# Editing a nanobody against an ACT domain-containing protein

The target was an ACT domain-containing protein from Eubacteriales, possibly a single domain of it.

Target sequence: MKKKEEKLSYYLIEASAVPKVYKKIIETKELLARDPDISIAEAVSRVGLSRSTYYKYKDSIFRFRDIDTKRPVTIHAKLVDRKGVLSGLLQLVSELGANIITINQSIPTDGIALLTLSISTQNLSVSIEELVEKAAVTDGISSFEILQG

Starting nanobody (VHH): QVKLEESGGGSVQTGGSLRLTCAASGRIDSNIIIGWFRQAPGKEREFVSGIFWSSGVAGYADSVKGRFTISRDNAKNTVDLQMNSLKPEDTAIYYCAAPEFRFTSTNSKDYEYWGQGTQVTVSS

Predicted structure:
């Protein structure tokens, strides 16, 4: 009984370093996805690619989604219940290039409100660590933690 | 163990400047924050400024932003607080402080190590 398939392995290549023929593979896939009525023959012709080259690479070359950079980051913070604290934090994260997806703030207990914040970090101008450090020293932020996992 | 010693306190007139220094000795981890707090008579200890030792990221209480500047010197193991445009409201005992581990916040309860404090007095 034969049993093992070799584990598939992949490389990550910066888009600017990718040969044009591989970029054409991706372009062809995207054209086929946008127009369900276009034939493969017409799609490869528009892109400037042969059918044989498309079939050779179509199952091997993919647009990579970087999960670490594209997944929302969830943040738990404790905010002093004082005017301007929440808005100041939101302004800070937005100015650093984070896109705010959700905001959930609890009713304050003993002068502290819990905040759950989800952000996209794709356009972040600083590292996520620097964002956390800047938030941690912002007036009115009692704690600021990233949930990972 | 971290040991912290403040210096540079004193008396100045309104509008004057002082520079406080916090000398740190012992273990200083790359992720540690060094914070300055102050306590005026009859008031609670409040956050003034803090700086992360490794990255140099700094923050300030709203009441001092634009007037105070925090900096660190990794070679000397010191953190300085340059205080400009001082007001009578800045009169307090100033403390430097450090937590035992990880980043922390503006909450004084998160800091385990404290210096002895240095008096700053700003007269009218």
């Amino acid at each position: 009984m034969k049993k093992k398939e070799e584990k598939l392995s992949y490389y990550l290549i910066e888009a600017s370093a990718v040969p044009k023929v591989y970029k054409k593979i991706i372009e062809t896939k995207e054209l086929l996805a946008r127009d369900p009525d276009i034939s493969i023959a017409e799609a490869v012709s528009r892109v400037g690619l042969s059918r044989s080259t498309y079939y050779k690479y179509k199952d091997s070359i993919f647009r990579f989604r970087d999960i670490d950079t594209k997944r929302p980051v969830t943040i738990h913070a404790k905010l002093v219940d004082r005017k301007g604290v929440l808005s100041g934090l939101l302004q800070l994260v937005s100015e650093l290039g984070a896109n705010i997806i959700t905001i959930n703030q609890s009713i304050p207990t003993d002068g502290i409100a819990l905040l759950t914040l989800s952000i996209s970090t794709q356009n972040l101008s600083v590292s996520i660590e620097e964002l956390v450090e800047k938030a941690a020293v912002t007036d009115g932020i009692s704690s600021f933690e990233i949930l990972q996992g | 163990q971290v040991k912290l010693e403040e210096s540079g306190g004193g008396s100045v007139q309104t509008g004057g400047s002082l520079r406080l220094t916090c000398a740190a000795s012992g273990r200083i981890d790359s992720n540690i924050i060094i914070g300055w707090f102050r306590q005026a008579p009859g008031k609670e200890r409040e956050f003034v400024s803090g700086i992360f030792w490794s990255s140099g990221v700094a923050g300030y209480a709203d009441s001092v932003k634009g007037r105070f500047t925090i900096s660190r010197d990794n070679a000397k193991n010191t953190v300085d607080l340059q205080m400009n445009s001082l007001k009578p409201e800045d009169t307090a005992i100033y403390y430097c402080a450090a937590p035992e581990f990880r980043f922390t916040s503006t909450n004084s309860k998160d800091y385990e190590y404290w210096g002895q404090g240095t008096q700053v007095t700003v007269s009218s």

The site to follow on the target ran from a helix (E129 to V137), through a loop (T138 to I141), into a strand (S142 to E145). The helix carried acidic E129, E130 and E133, basic K134, and hydrophobic V132, A136 and V137.

Nothing was measured at the bench: all structures and effects on binding were computed. A script chose the edits, and each variant was built on and compared with the best design so far, called the reference. Edited positions always belong to the binder, whose recognition loops are CDR1, CDR2 and CDR3. Numbering is sequential along each chain and follows no antibody scheme.

## 1. Position 105

The call for S to G at position 105 was that predicted binding went up sharply. The starting design had no reliable placement on the target, whereas the variant settled with G105, in CDR3, just grazing target A136, I141, S142 and S143. Glycine has no side chain and allows unusual backbone angles, so it may have let the loop lie close against the target. This variant became the reference.

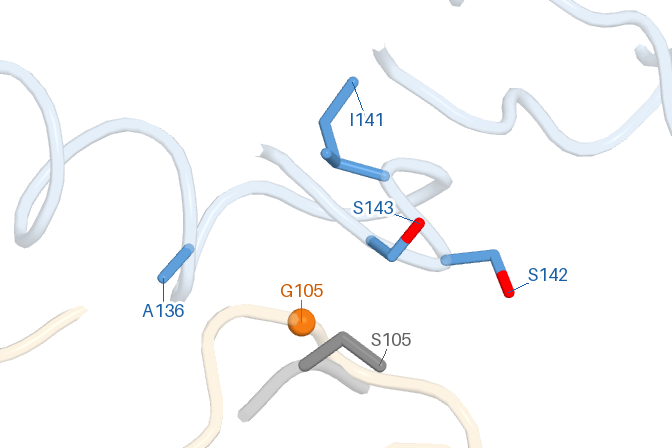
S to G at position 105, with the old side chain in gray, the new residue in orange, and target A136, I141, S142 and S143 in blue. Only one of the repeated predictions is pictured each time, with dashes for its possible hydrogen bonds; the text goes by what most predictions agree on, which may be fewer bonds.

## 2. Position 104

Under T to V at position 104, the modelled interface became weaker. In CDR3, T104 had rested against target V132 and A136 and hydrogen-bonded to the backbone of target F144 through both its backbone and its side chain. Valine touched A136 and F144 without those bonds, and binder N31 lost its hydrogen bond to target E133. Valine resembles threonine in shape, so the missing hydroxyl was the likely cause. The edit was dropped.

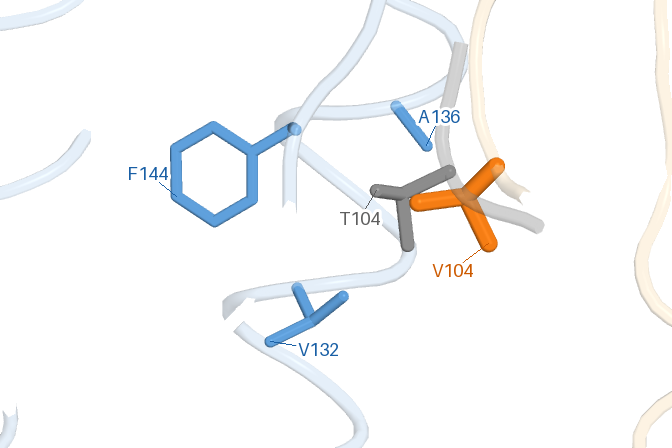
T to V at position 104 near target V132, A136 and F144, with the old binder laid onto the new pose.

## 3. Positions 50 and 110

The binder with G to M at position 50 and D to T at position 110 was predicted to grip far less tightly. G50 in CDR2 had only brushed target V137, as D110 in CDR3 had target S142. The variant had no dependable pose and was discarded. Methionine may have crowded the interface, but the edits were not tested separately.

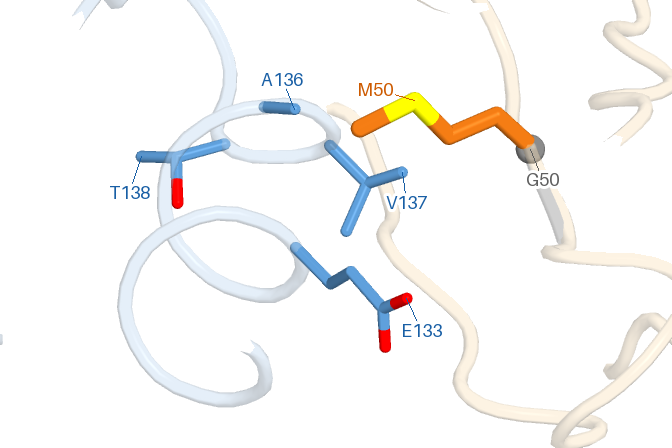
G to M at position 50, laid onto the earlier pose, near target E133, A136, V137 and T138.

## 4. Position 57

In simulations of the complex, V to P at position 57 bound far less favorably than the reference. V57 in CDR2 had leaned on target E133 and K134; with proline, the binder could not be placed confidently. Proline restricts the backbone and lacks an amide hydrogen, so it may have distorted CDR2. Valine stayed.

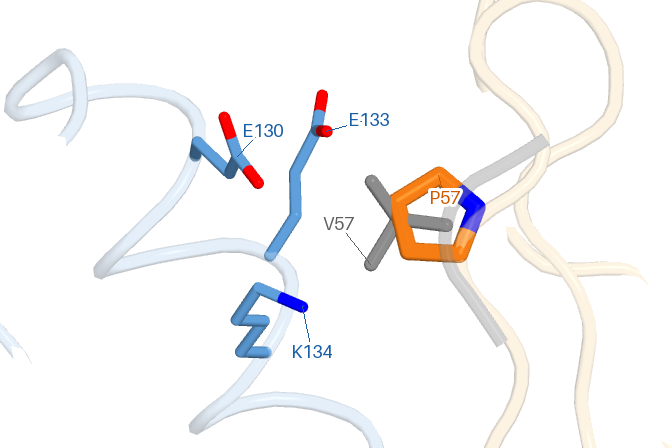
V to P at position 57, near target E130, E133 and K134.

## 5. Positions 50 and 102

The variant with G to A at position 50 and R to Y at position 102 showed essentially unchanged predicted binding. Alanine skimmed target V137 as glycine had. In CDR3, tyrosine gave up the salt bridge from R102 to target E133 and found no lasting contact, while binder N31 also lost its bond to E133. Either those interactions contributed little or the edits offset each other. Neither edit was kept.

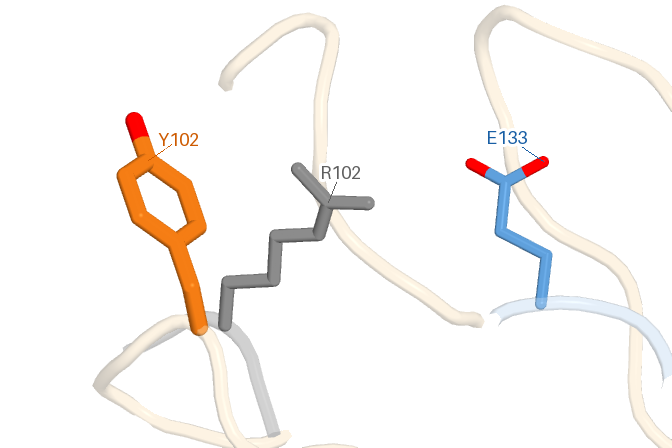
R to Y at position 102, with target E133.

## 6. Position 59

Predicted binding with G to E at position 59 worsened greatly. G59 in CDR2 had lightly touched target V137, and the variant had no reliable pose. Glutamate added bulk and negative charge near a hydrophobic residue and the acidic target D139, and either could have hurt. Glycine was retained.

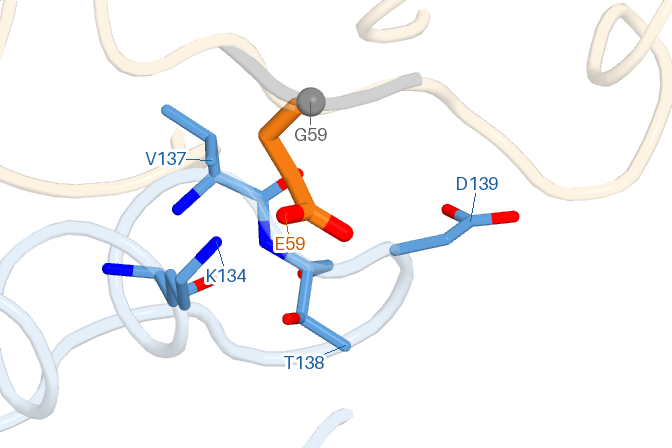
G to E at position 59, laid onto the earlier pose, near target K134, V137, T138 and D139.

## 7. Position 106

For T to V at position 106, the call was that predicted binding went down. T106 in CDR3 had paired its backbone with target I141 and S142, and its side chain had hydrogen-bonded to the I141 backbone. Valine preserved only the packing against target V137, and binder N107 lost a hydrogen bond to S142. As at position 104, the hydroxyl seemed to help align CDR3 with the target backbone. The reference stood.

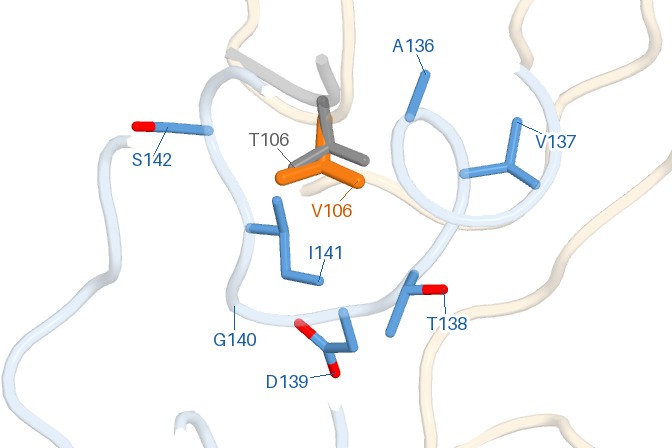
T to V at position 106 near target A136 through S142, with the old binder laid onto the new pose.

## 8. Position 52

Under F to Y at position 52, the modelled interface became neither clearly stronger nor weaker. Either ring at this CDR2 position lay against target E133, A136 and V137. The added hydroxyl appeared to be tolerated without contributing, and phenylalanine stayed.

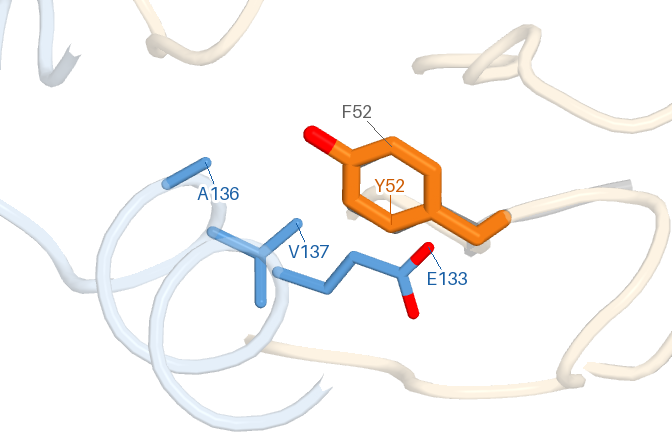
F to Y at position 52, near target E133, A136 and V137.

## 9. Position 52

The form with F to R at position 52 was predicted to grip the target far less tightly. The ring's packing against target E133, A136 and V137 gave way to an uncertain pose. Although arginine could in principle pair with E133, a flexible, charged side chain was probably a poor cover for A136 and V137. The edit was rejected.

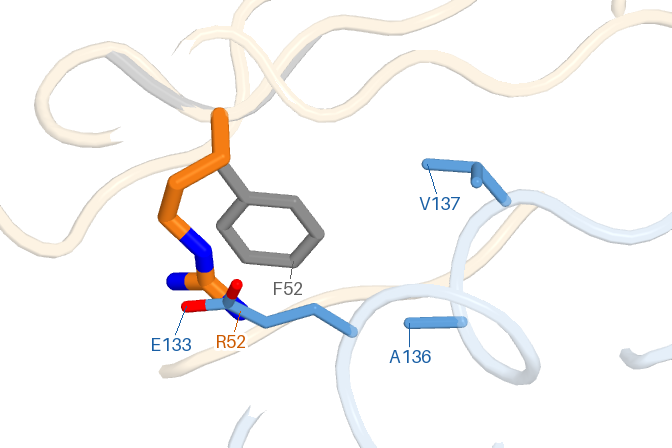
F to R at position 52, laid onto the earlier pose, near target E133, A136 and V137.

## 10. Position 52

In simulations, F to N at position 52 bound much less favorably than the reference. No convincing pose emerged, and the edit was dropped. Small, polar asparagine presumably could not replace the broad face that phenylalanine or tyrosine laid on the target helix.

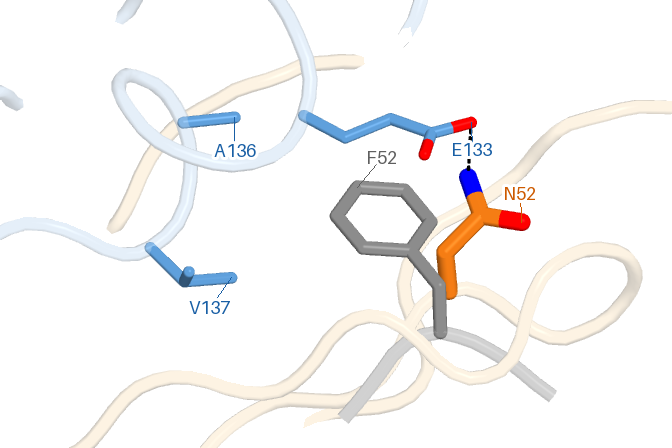
F to N at position 52, near target E133, A136 and V137.

## 11. Positions 31 and 33

The variant with N to R at position 31 and I to Y at position 33 showed greatly reduced predicted binding. In CDR1, N31 had hydrogen-bonded to target E133, and I33 had sat against target V137. The variant lacked a reliable placement and was discarded. Tyrosine may have been too large beside V137, though this pair alone could not assign the blame.

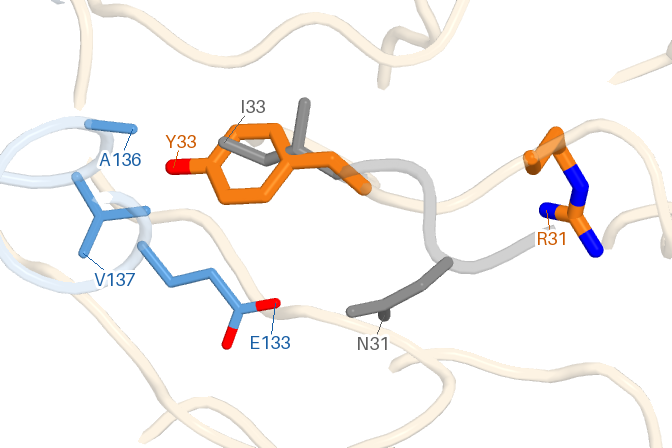
N to R at position 31 and I to Y at position 33, laid onto the earlier pose, near target E133, A136 and V137.

## 12. Positions 33 and 57

With I to L at position 33 and V to I at position 57, predicted binding improved. L33 maintained the contact with target V137. I57, larger than valine by one carbon, still met target E133 and K134 and now reached E130. Charged side chains have nonpolar stems, so wider packing along them was a plausible reason, although neither edit was isolated. Both entered the new reference.

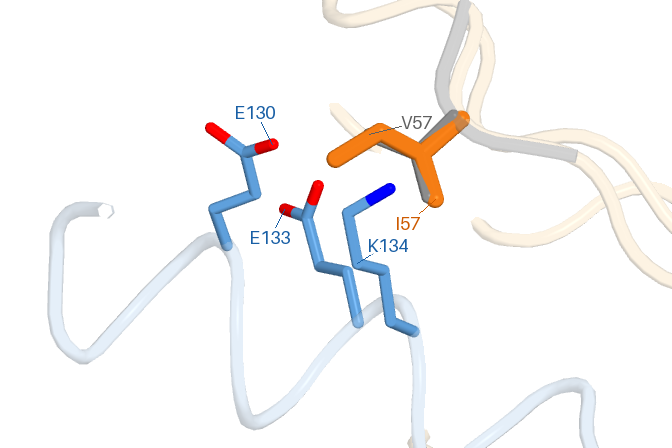
V to I at position 57, near target E130, E133 and K134.

## 13. Position 31

The call for N to R at position 31 alone was that predicted binding stayed about flat. Arginine lost the hydrogen bond to target E133 and made no consistent contact, suggesting that the bond was dispensable. This also pointed toward tyrosine as the trouble in variant 11, though the reference had since changed. N31 was kept.

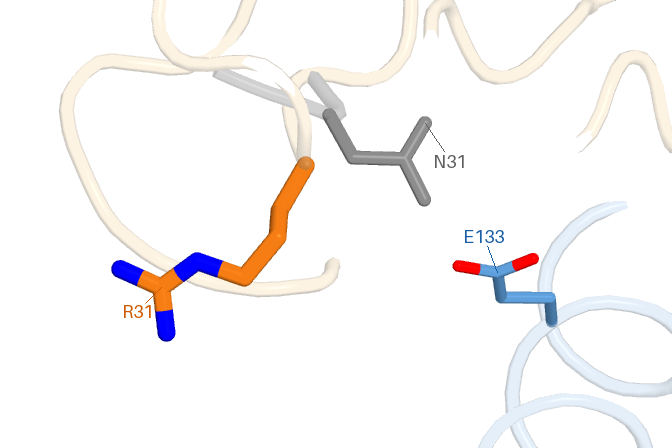
N to R at position 31, with target E133.

## 14. Position 110

Under D to N at position 110, the modelled interface became stronger. Neither residue at this CDR3 position held a steady contact with the target, so the contacts did not explain the gain. Removing a negative charge might have eased repulsion from the acidic site or altered the loop's shape. The variant became the reference.

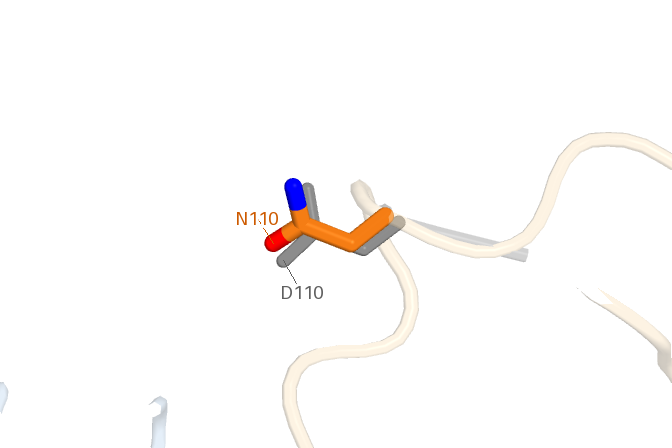
D to N at position 110, with no target residue close enough to draw.

## 15. Position 104

With T to V at position 104 made on the updated reference, the binder was predicted to grip far less tightly. This time valine retained the backbone pairing with target F144 and packed against V132, A136 and F144. The side-chain hydrogen bond to the F144 backbone was still lost, which strengthened the inference that the hydroxyl mattered. Threonine stayed.

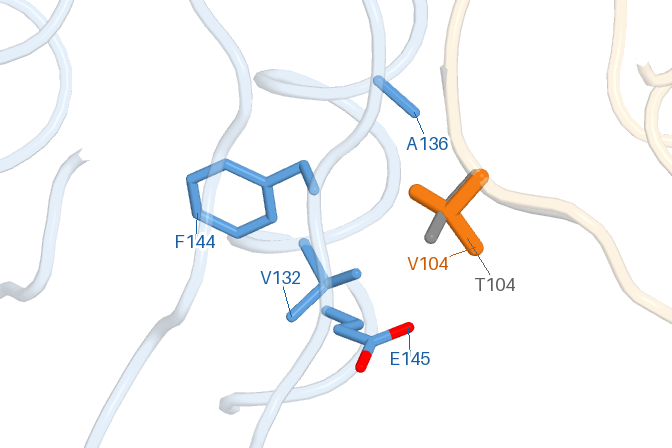
T to V at position 104, near target V132, A136, F144 and E145.

## 16. Positions 104 and 107

In simulations, the variant with T to V at position 104 and N to S at position 107 bound far less favorably than the reference. V104 merely grazed target A136, with no bonds to F144. N107, also in CDR3, had hydrogen-bonded to target S142 through backbone and side chain, whereas serine only rested against it. CDR3 seemed to have loosened from the strand, but valine alone was already damaging, so serine's share was unclear. Both edits were dropped.

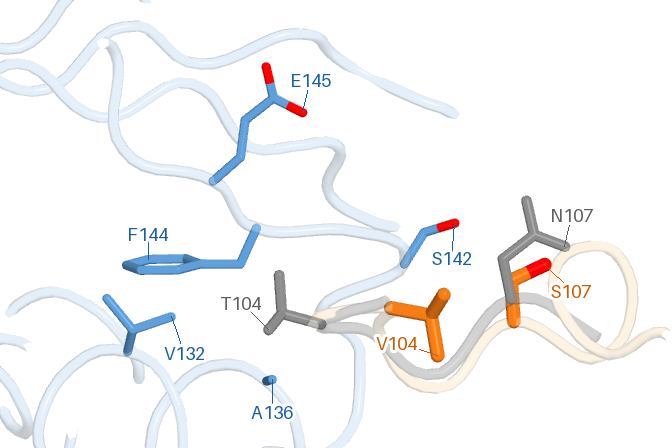
T to V at position 104 and N to S at position 107, near target V132, A136, S142, F144 and E145.

## 17. Position 52

The variant with F to W at position 52 showed roughly unchanged predicted binding. Tryptophan lay against target E133 and A136 and hydrogen-bonded to the E133 backbone, but no longer covered V137. Binder L33 gained contact with A136, while binder R102 lost its salt bridge to E133. Gains and losses may have cancelled, and phenylalanine was retained.

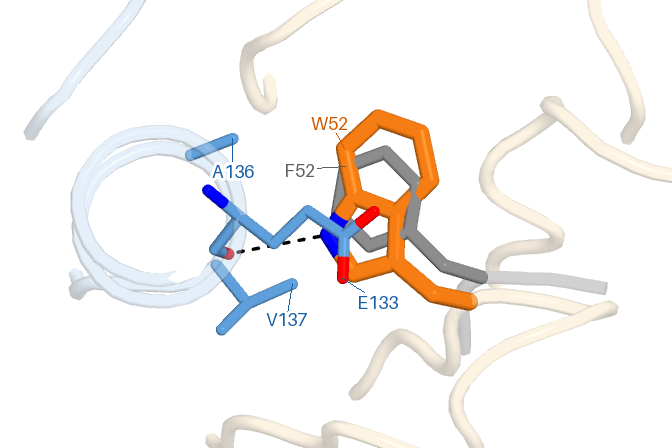
F to W at position 52, near target E133, A136 and V137.

## The resulting design

The best design was variant 14, predicted to bind far better than the start and modelled with a confident interface. It carried I to L at position 33, V to I at position 57, S to G at position 105 and D to N at position 110.

Final sequence: QVKLEESGGGSVQTGGSLRLTCAASGRIDSNILIGWFRQAPGKEREFVSGIFWSSGIAGYADSVKGRFTISRDNAKNTVDLQMNSLKPEDTAIYYCAAPEFRFTGTNSKNYEYWGQGTQVTVSS

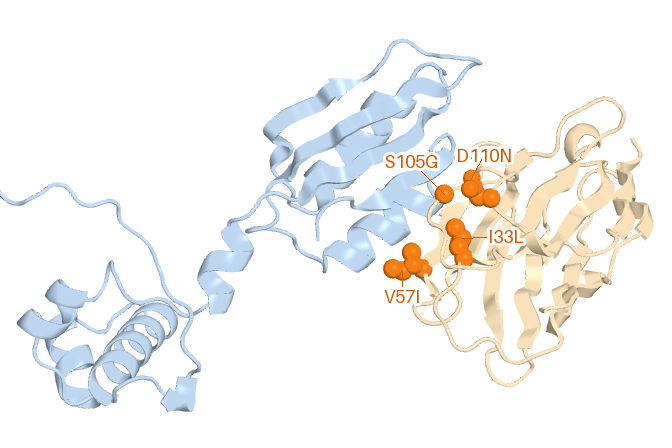
The whole final complex, with the target in pale blue, the binder in pale orange, and side chains that differ from the start as orange spheres.

## What this target wants from a binder

The predictions favored a CDR3 that hydrogen-bonded along the target's loop and strand: binder T104 to F144, T106 to I141 and S142, and N107 to S142. They preferred hydroxyl-bearing threonine at 104 and 106, glycine between them, and neutral asparagine over aspartate at 110.

Against the target helix, they favored an aromatic ring at binder position 52, with F, Y and W about equal. Aliphatic side chains suited position 33, against target V137, and position 57, against target E130, E133 and K134, with L33 and I57 the best pair tried. Polar contacts from binder N31 and R102 to target E133 appeared more negotiable.

The predictions argued against valine at binder position 104 or 106, arginine or asparagine at 52, proline at 57 and glutamate at 59. They also cautioned against bulky side chains at 33 and 50, though that evidence came only from paired edits.